The target is a DUF427 domain-containing protein from an unclassified Marinomonas. The site is a patch of loops and strands that mixes aromatic, aliphatic and polar side chains, and the binder is a nanobody.

Target sequence: MLKKAPGFIDNPLHKIVITPSNTTAKVSYEGHVIAMSSHLLILDEAGLSKVVYIPVKDIKMSLLAENQHKTYCPYKGHASYWSLMLEKKTIENLAWGYKSPFLECESLINHLAFYQNKVEIELIG

Starting nanobody: QVQLVETGGGLVQPGGSLRLSCAASGFTFSKNAMGWARQVPGKGLEWVSYIWPDGKAYYQDSVKGRFTISRDNAKSTVYLQMNSLKPEDTAVYYCATERGISDPSGYNISWGQGTQVTVSS

Predicted complex (target, then binder):
Amino acid sequence: MLKKAPGFIDNPLHKIVITPSNTTAKVSYEGHVIAMSSHLLILDEAGLSKVVYIPVKDIKMSLLAENQHKTYCPYKGHASYWSLMLEKKTIENLAWGYKSPFLECESLINHLAFYQNKVEIELIG
Amino acid sequence: QVQLVETGGGLVQPGGSLRLSCAASGFTFSKNAMGWARQVPGKGLEWVSYIWPDGKAYYQDSVKGRFTISRDNAKSTVYLQMNSLKPEDTAVYYCATERGISDPSGYNISWGQGTQVTVSS
């Protein structure tokens, strides 16, 4: 069982809404398609930029390598990071995900998000 | 580097009003949530109100209808209008901001030094 987020105990006024979307997302870097999915989760923390989460099954994980970098959010849990491994270059920490998110964000299991300033994300609708 | 400076506290009679202000610097104010929390004597710190960058506001049940949070992004200032004040509202009020919420670049929370609000006859 996943643990309840301590952040919501300390700040019950914080709100996260995660909504499924059938919009198609295509993630690429310099012409390399990294992911393509029509089974998105849209994470909305009111007033902040929405974040697109893509199921791992729709991501070319063979192009990605997990590293030891971690961060912590008291609402979502510990984030793991992946880098893009191309033959002659590595783009560090361009994706993140929560392997064991807190209960309130349970749906984020097996999804990754990508930094919009490091990849091209196209929504085709 | 993040600075939050509260003003507007003071002594007020029950039923009165006060407006708190929090001047913010050292971060991109317009992209961050802002809030007010209070330290009631003998109790822990409790969030009172929270306002997102798009202006959506949330309130603790005990202050709903009496308190109004607002923000002015051009002045990097958040306000708390407190009406119909009660003795139980007596506390030190702190302005706060949370960063790294959606982007997991590292969660952090910053607090001001606080301003005293005393509601008493």
């Amino acid at each position: 069982m996943l643990k309840k987020a301590p952040g919501f105990i300390d700040n019950p006024l914080h709100k996260i809404v995660i909504t499924p979307s059938n919009t198609t997302a295509k993630v690429s870097y310099e012409g390399h398609v990294i992911a393509m999915s029509s089974h998105l989760l849209i994470l909305d923390e009111a007033g902040l930029s929405k974040v697109v989460y893509i199921p791992v099954k729709d991501i070319k994980m063979s192009l990605l390598a997990e590293n030891q970098h971690k961060t912590y959010c008291p609402y979502k849990g510990h984030a793991s990071y992946w880098s893009l491994m191309l033959e002659k270059k590595t783009i560090e920490n361009l994706a993140w995900g929560y392997k064991s998110p807190f209960l309130e964000c349970e749906s984020l299991i097996n999804h990754l998000a990508f930094y919009q300033n490091k990849v091209e994300i196209e929504l085709i609708g | 580097q993040v600075q939050l400076v509260e003003t507007g506290g003071g002594l007020v009679q029950p039923g009165g009003s006060l407006r708190l202000s929090c001047a913010a610097s050292g971060f991109t104010f317009s992209k961050n949530a802002m809030g007010w929390a209070r330290q009631v004597p003998g109790k822990g710190l409790e969030w009172v109100s929270y306002i997102w960058p798009d202006g959506k506001a949330y309130y603790q049940d005990s202050v709903k209808g009496r308190f109004t949070i607002s923000r002015d992004n051009a002045k990097s200032t958040v306000y708390l209008q407190m009406n119909s004040l009660k003795p139980e509202d007596t506390a030190v009020y702190y302005c706060a901001t949370e960063r790294g919420i959606s982007d997991p670049s590292g969660y952090n929370i910053s607090w001001g030094q606080g301003t005293q609000v005393t509601v008493s006859s």

Residues are numbered sequentially along each chain, not by an antibody scheme. Initially, the nanobody's CDR2 lies against target residues Leu13 to Lys15 and Glu45 to Leu48, while CDR3 reaches across to Tyr75, Trp96 and Tyr115. All structures, and every gain or loss in binding, are computed rather than measured.

## Variant 1: Trp52Lys

Lysine replaces Trp52 in CDR2, which rests against target His14, Glu45, Ala46 and Leu48. This is predicted to weaken binding. No reliable binding mode emerges; perhaps the charge sits poorly here despite the nearby glutamate.

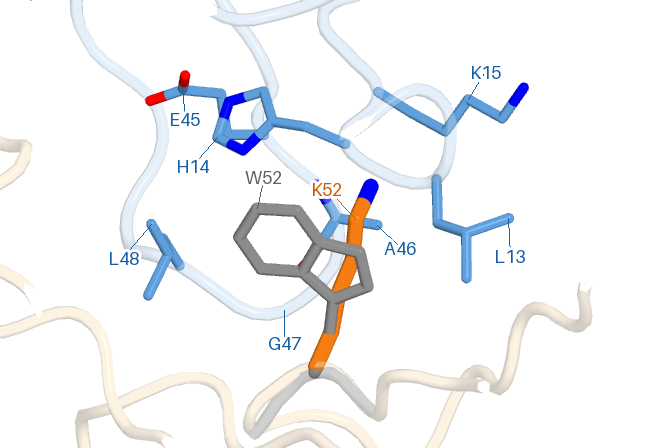
Trp52Lys overlaid on the parent pose, with the old side chain gray, the new one orange, and target residues including His14, Glu45 and Leu48 blue. Each close-up shows one of several predicted models, with close polar atoms joined by dashes; the description keeps to bonds found in a majority of the models.

## Variant 2: Pro104Leu/Ser105Met

In CDR3, Pro104 touches target Ala79 and Trp96 and hydrogen-bonds through its backbone to Thr71 and Tyr81, while binder Ser105 only grazes the surface. Replacing both weakens predicted binding. The nanobody's placement becomes uncertain, and neither replacement can be blamed alone.

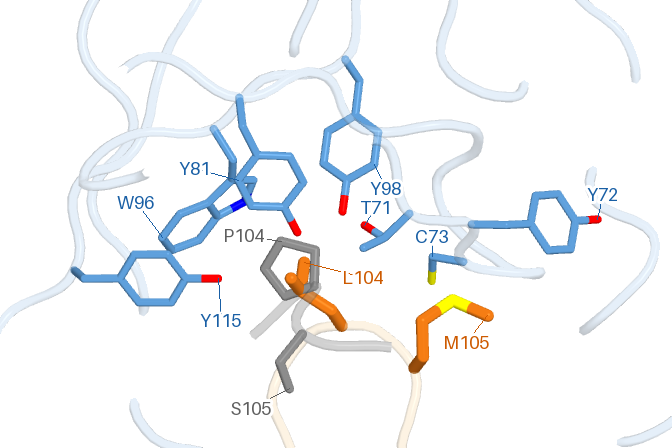
Pro104Leu/Ser105Met near target Thr71, Tyr81, Trp96 and Tyr115.

## Variant 3: Trp52Ala/Gly106Asp

The binder loses the indole lying against target His14, Glu45, Ala46 and Leu48, and its Gly106, which skims target Thr71, becomes aspartate. The pair is predicted to strengthen binding and enters the parent sequence.

Ala52 meets target Gly47, which binder Pro53 and Asp54 release, and Asp106 remains peripheral. Target Leu13 trades binder Tyr58 for Trp47, binder Ser102 reaches target Leu48, and the Pro104 backbone bonds to target Tyr115. Removing bulk may let the loops resettle, or losing glycine may stiffen CDR3; the effects cannot be separated.

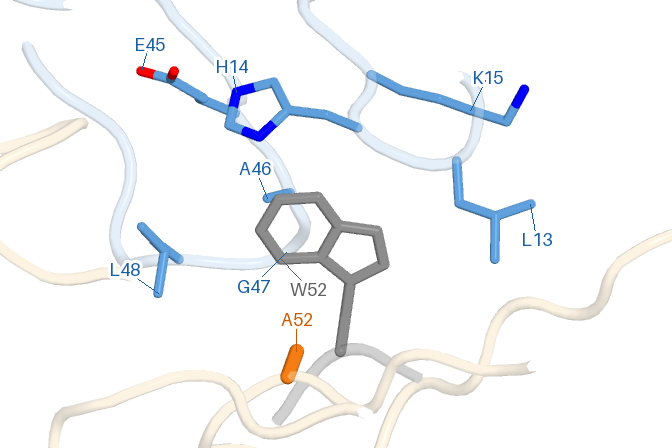
Trp52Ala beside target His14 and Glu45 to Leu48.

## Variant 4: Tyr58Asn

Tyr58 in CDR2, now leaning on target Lys15, becomes asparagine. Predicted binding strengthens, and the replacement is carried forward.

Asn58 keeps that contact, touches target Leu13 and hydrogen-bonds to its backbone. Target His14 also gains packing from binder Tyr50 and Ile101 and a hydrogen bond from Glu98. The compact amide probably lets this target loop seat more snugly.

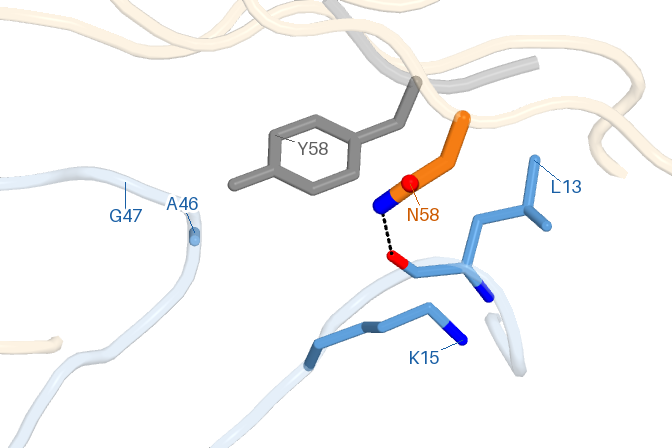
Tyr58Asn with target Leu13 and Lys15.

## Variant 5: Pro104Gln

Binder Pro104, which contacts target Trp96 and Tyr115, is exchanged for glutamine. Binding is predicted to weaken sharply. There is no dependable model of the complex, but proline's ring may be needed to shape CDR3 against these aromatics.

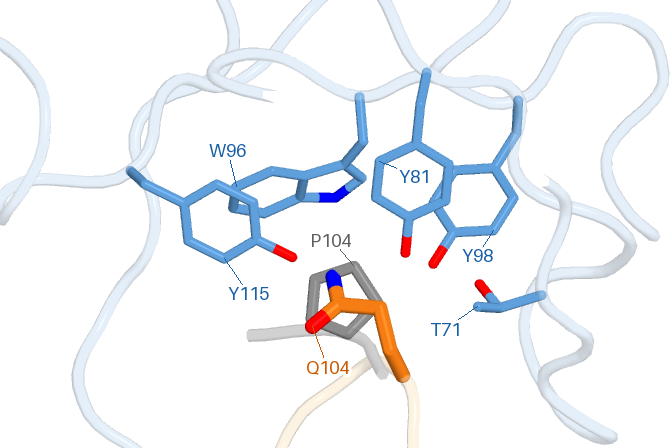
Pro104Gln among target Tyr81, Trp96 and Tyr115.

## Variant 6: Tyr107Leu

Leucine takes the place of CDR3 Tyr107, which lies against target Pro74. The result is much weaker predicted binding, with no well-defined docking. Aromatic faces stack favorably on proline rings, an interaction that branched leucine probably cannot reproduce.

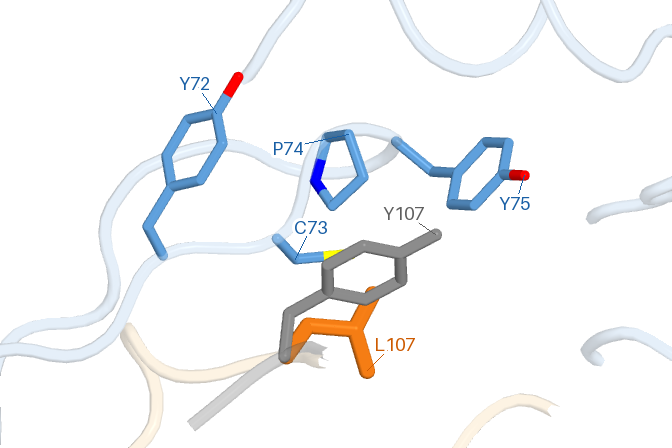
Tyr107Leu overlaid on the parent pose, beside target Tyr72 to Tyr75.

## Variant 7: Asp103Thr

Asp103 in CDR3 touches target Tyr115 and is replaced by threonine. This is predicted to strengthen binding, so Thr103 joins the parent sequence. It retains the tyrosine contact and adds target Trp96. A neutral side chain bearing a methyl group likely suits this aromatic surface better than a carboxylate, which is costly to strip of water.

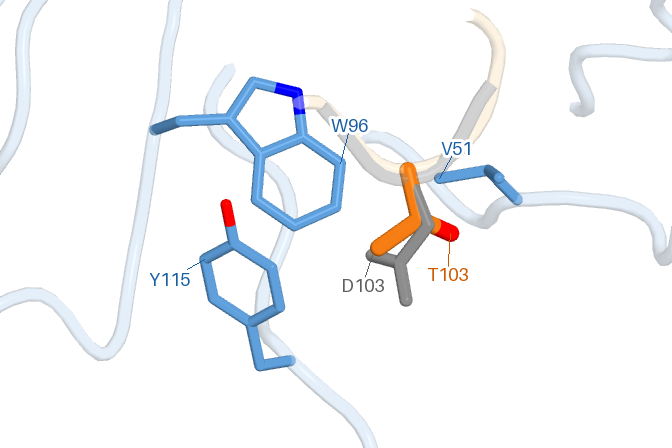
Asp103Thr with target Val51, Trp96 and Tyr115.

## Variant 8: Tyr50Asn

Tyr50 in CDR2, which covers target Leu13 and His14, is shortened to asparagine. Modelled binding weakens greatly, and the nanobody cannot be placed reliably. The same replacement helps at position 58, but here the ring's broad surface appears necessary.

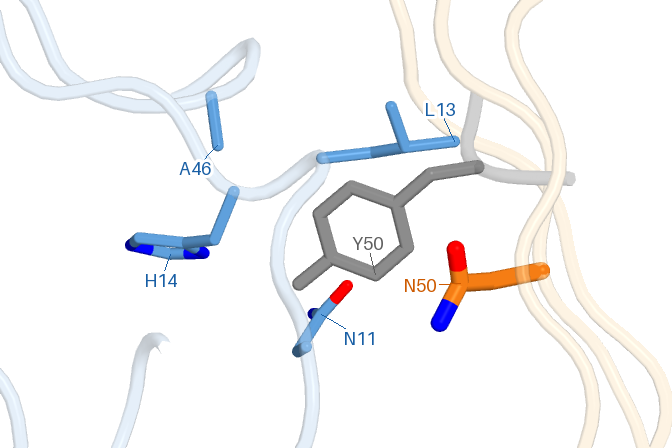
Tyr50Asn near target Asn11, Leu13 and His14.

## Variant 9: Lys56Glu

This replacement reverses the charge of CDR2 Lys56, which has no persistent contact with the target. It is predicted to weaken binding severely, leaving no convincing complex. The contacts do not explain this, though longer-range electrostatics could contribute.

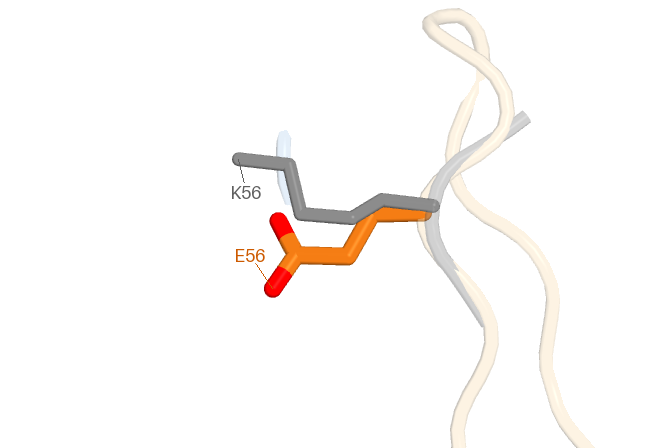
Lys56Glu overlaid on the parent pose, with no target residue close enough to draw.

## Variant 10: Ile101His

Histidine replaces CDR3 Ile101, which nestles among target His14, Leu48 and Tyr75 and bonds through its backbone to Lys76. Predicted binding is far weaker.

His101 keeps most of these partners but exchanges target Tyr75 for Glu45 and Cys73. Elsewhere, binder Tyr50, Ser102 and Thr103 lose their respective interactions with target His14, Ser49 and Tyr115. The flat, polar ring seems to fit only by disturbing its surroundings.

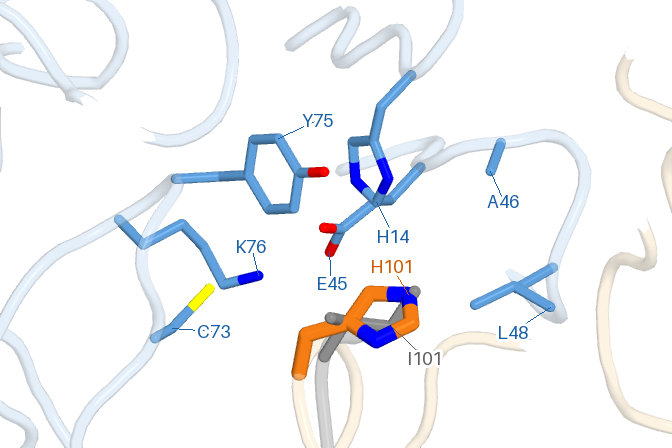
Ile101His among target His14, Glu45, Leu48 and Tyr75.

## Variant 11: Tyr107Leu

Binder Tyr107, still on target Pro74, again becomes leucine, now with Thr103 present. Once more, binding is predicted to weaken greatly and the docking is unresolved. The gain at position 103 apparently cannot make up for the missing ring.

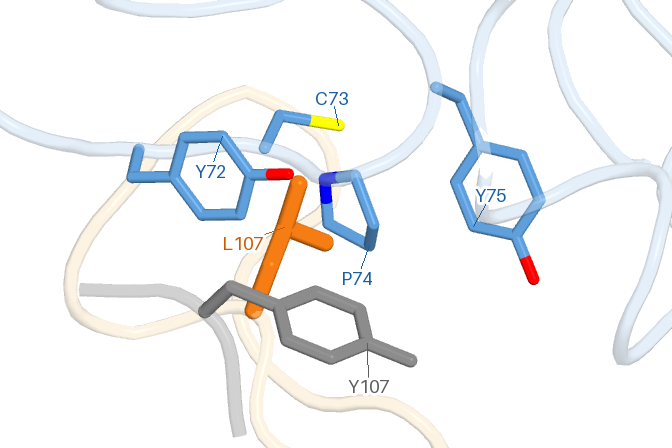
Tyr107Leu overlaid on the parent pose, near target Pro74 and Tyr75.

## Variant 12: Glu98Leu

Glu98 in CDR3 hydrogen-bonds to target Asn11, His14 and Tyr75. Replacing it with leucine brings a large predicted loss of binding. No trustworthy pose remains, plausibly because a hydrocarbon side chain cannot sustain the polar network bridging these target loops.

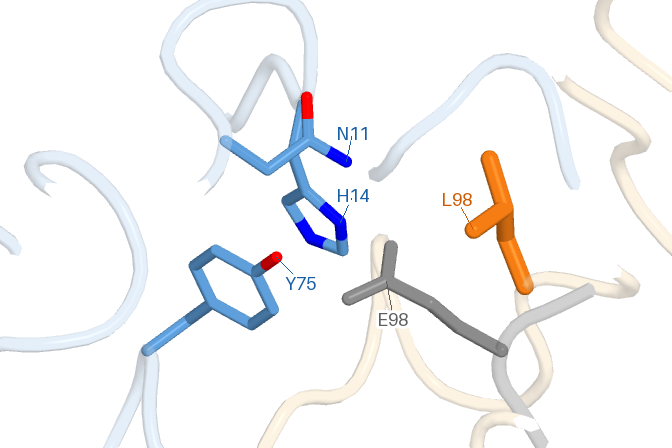
Glu98Leu overlaid on the parent pose, with target Asn11, His14 and Tyr75.

## Variant 13: Asp106Thr

Binder Asp106, which merely brushes target Lys70 and Thr71, becomes threonine. Computed binding weakens steeply, and the placement is uncertain. Such light contacts offer little explanation; aspartate may favor the loop's conformation or be attracted to the lysine.

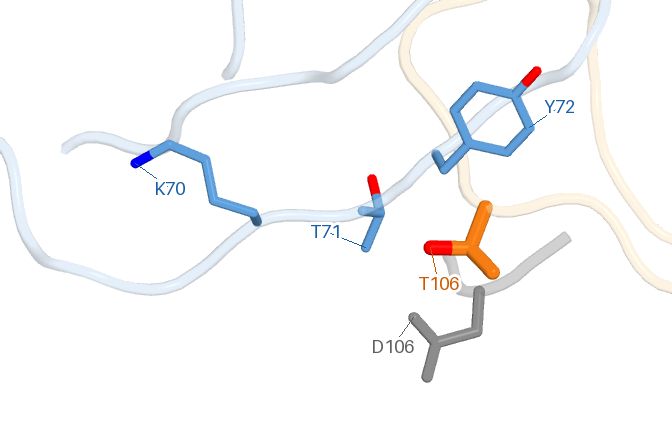
Asp106Thr overlaid on the parent pose, near target Lys70, Thr71 and Tyr72.

## Variant 14: Ile101Arg

Arginine replaces binder Ile101 between target His14, Leu48 and Tyr75. This is predicted to weaken binding markedly, with no credible arrangement of the partners. As with histidine, a larger, more polar side chain seems ill suited to this niche.

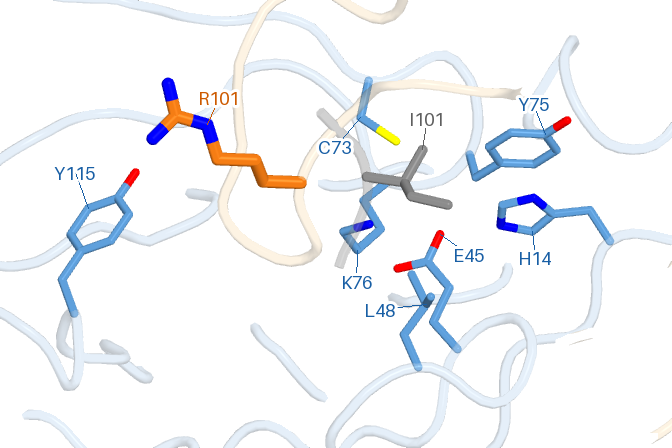
Ile101Arg overlaid on the parent pose, among target His14, Glu45, Leu48 and Tyr75.

## Variant 15: Ser105Trp

Binder Ser105, in glancing contact with target Thr71, Tyr72 and Tyr81, is enlarged to tryptophan. Predicted binding weakens. The indole touches the same residues just as lightly, so it likely adds bulk without useful packing.

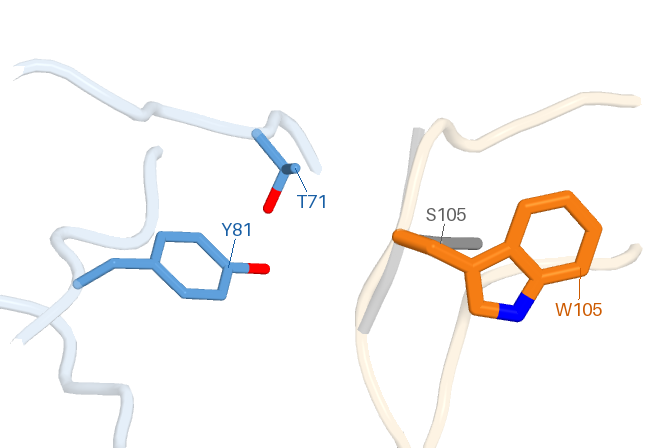
Ser105Trp beside target Thr71 and Tyr81.

## Variant 16: Pro104Tyr

Tyrosine replaces binder Pro104, which sits on target Trp96 and makes a backbone hydrogen bond to Tyr115. Much weaker binding is predicted, and no clear pose emerges. An aromatic ring apparently cannot stand in for proline's compact, constrained shape.

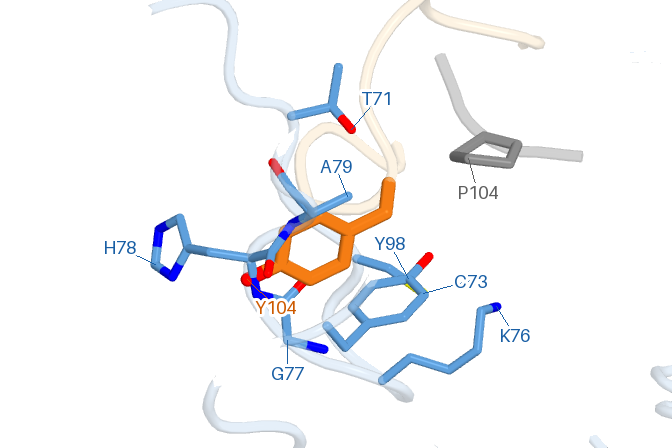
Pro104Tyr overlaid on the parent pose, near target Thr71, Lys76 to Ala79 and Tyr98.

## Variant 17: Pro104Asp

The same proline, engaging target Trp96 and Tyr115, becomes aspartate. This is predicted to weaken binding substantially.

Asp104 hardly reaches target Tyr115. The backbone of binder Thr103 now bonds to target Tyr81 and Tyr115, and that of binder Tyr107 to target Tyr72. However, binder Ser102 releases target Leu48 and Ser49, and binder Tyr50 leaves target His14. The loop appears to rearrange without proline, at a cost the new bonds do not repay.

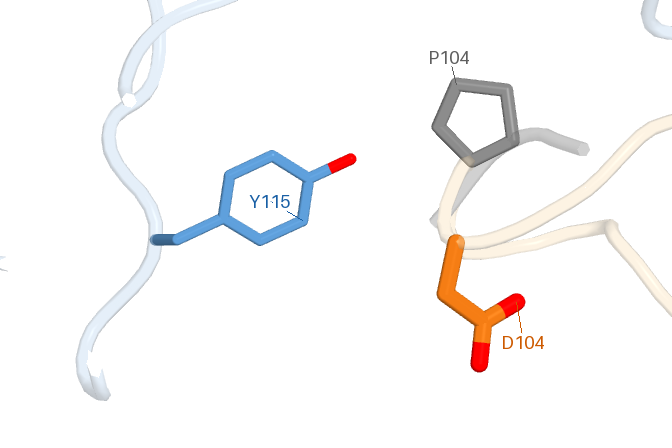
Pro104Asp near target Tyr115, with the parent binder overlaid on the new pose.

## What the target wants

The best design carries Trp52Ala/Tyr58Asn/Asp103Thr/Gly106Asp. It is predicted to bind far more strongly than the starting nanobody, and its interface is modelled with confidence.

Final nanobody: QVQLVETGGGLVQPGGSLRLSCAASGFTFSKNAMGWARQVPGKGLEWVSYIAPDGKANYQDSVKGRFTISRDNAKSTVYLQMNSLKPEDTAVYYCATERGISTPSDYNISWGQGTQVTVSS

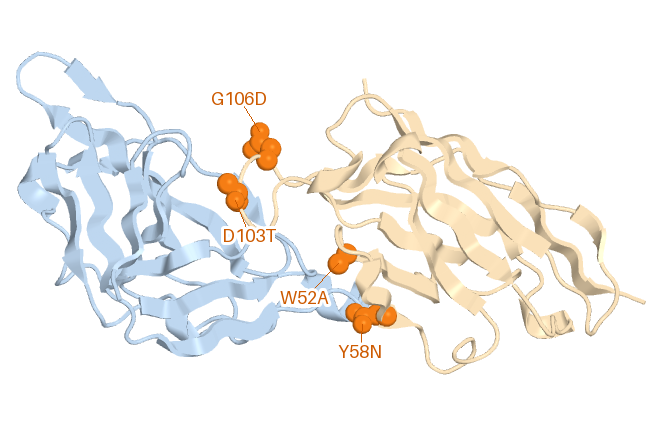
The final complex, with the target pale blue, the binder pale orange and the replaced side chains as orange spheres.

The predictions favor a CDR3 that combines polar anchoring with compact packing. Glu98 supplies hydrogen bonds to target Asn11, His14 and Tyr75, and aliphatic Ile101 fits beside target Leu48. Binder Ser102 bonds to the backbone of target Ser49. Neutral Thr103 and rigid Pro104 suit target Trp96 and Tyr115, while target Pro74 prefers an aromatic ring at binder position 107.

In CDR2, they favor aromatic Tyr50 over target Leu13 and His14, and a small amide at position 58 that can reach the target backbone. Binder Ala52 and Asp106 are favored as a pair, with their separate shares unknown.

The predictions argue against replacing the binder's Pro104, removing the rings at 50 or 107, or putting leucine at 98, large polar residues at 101 or lysine at 52. Peripheral positions also deserve care, since glutamate at 56, tryptophan at 105 and threonine at 106 all weaken predicted binding.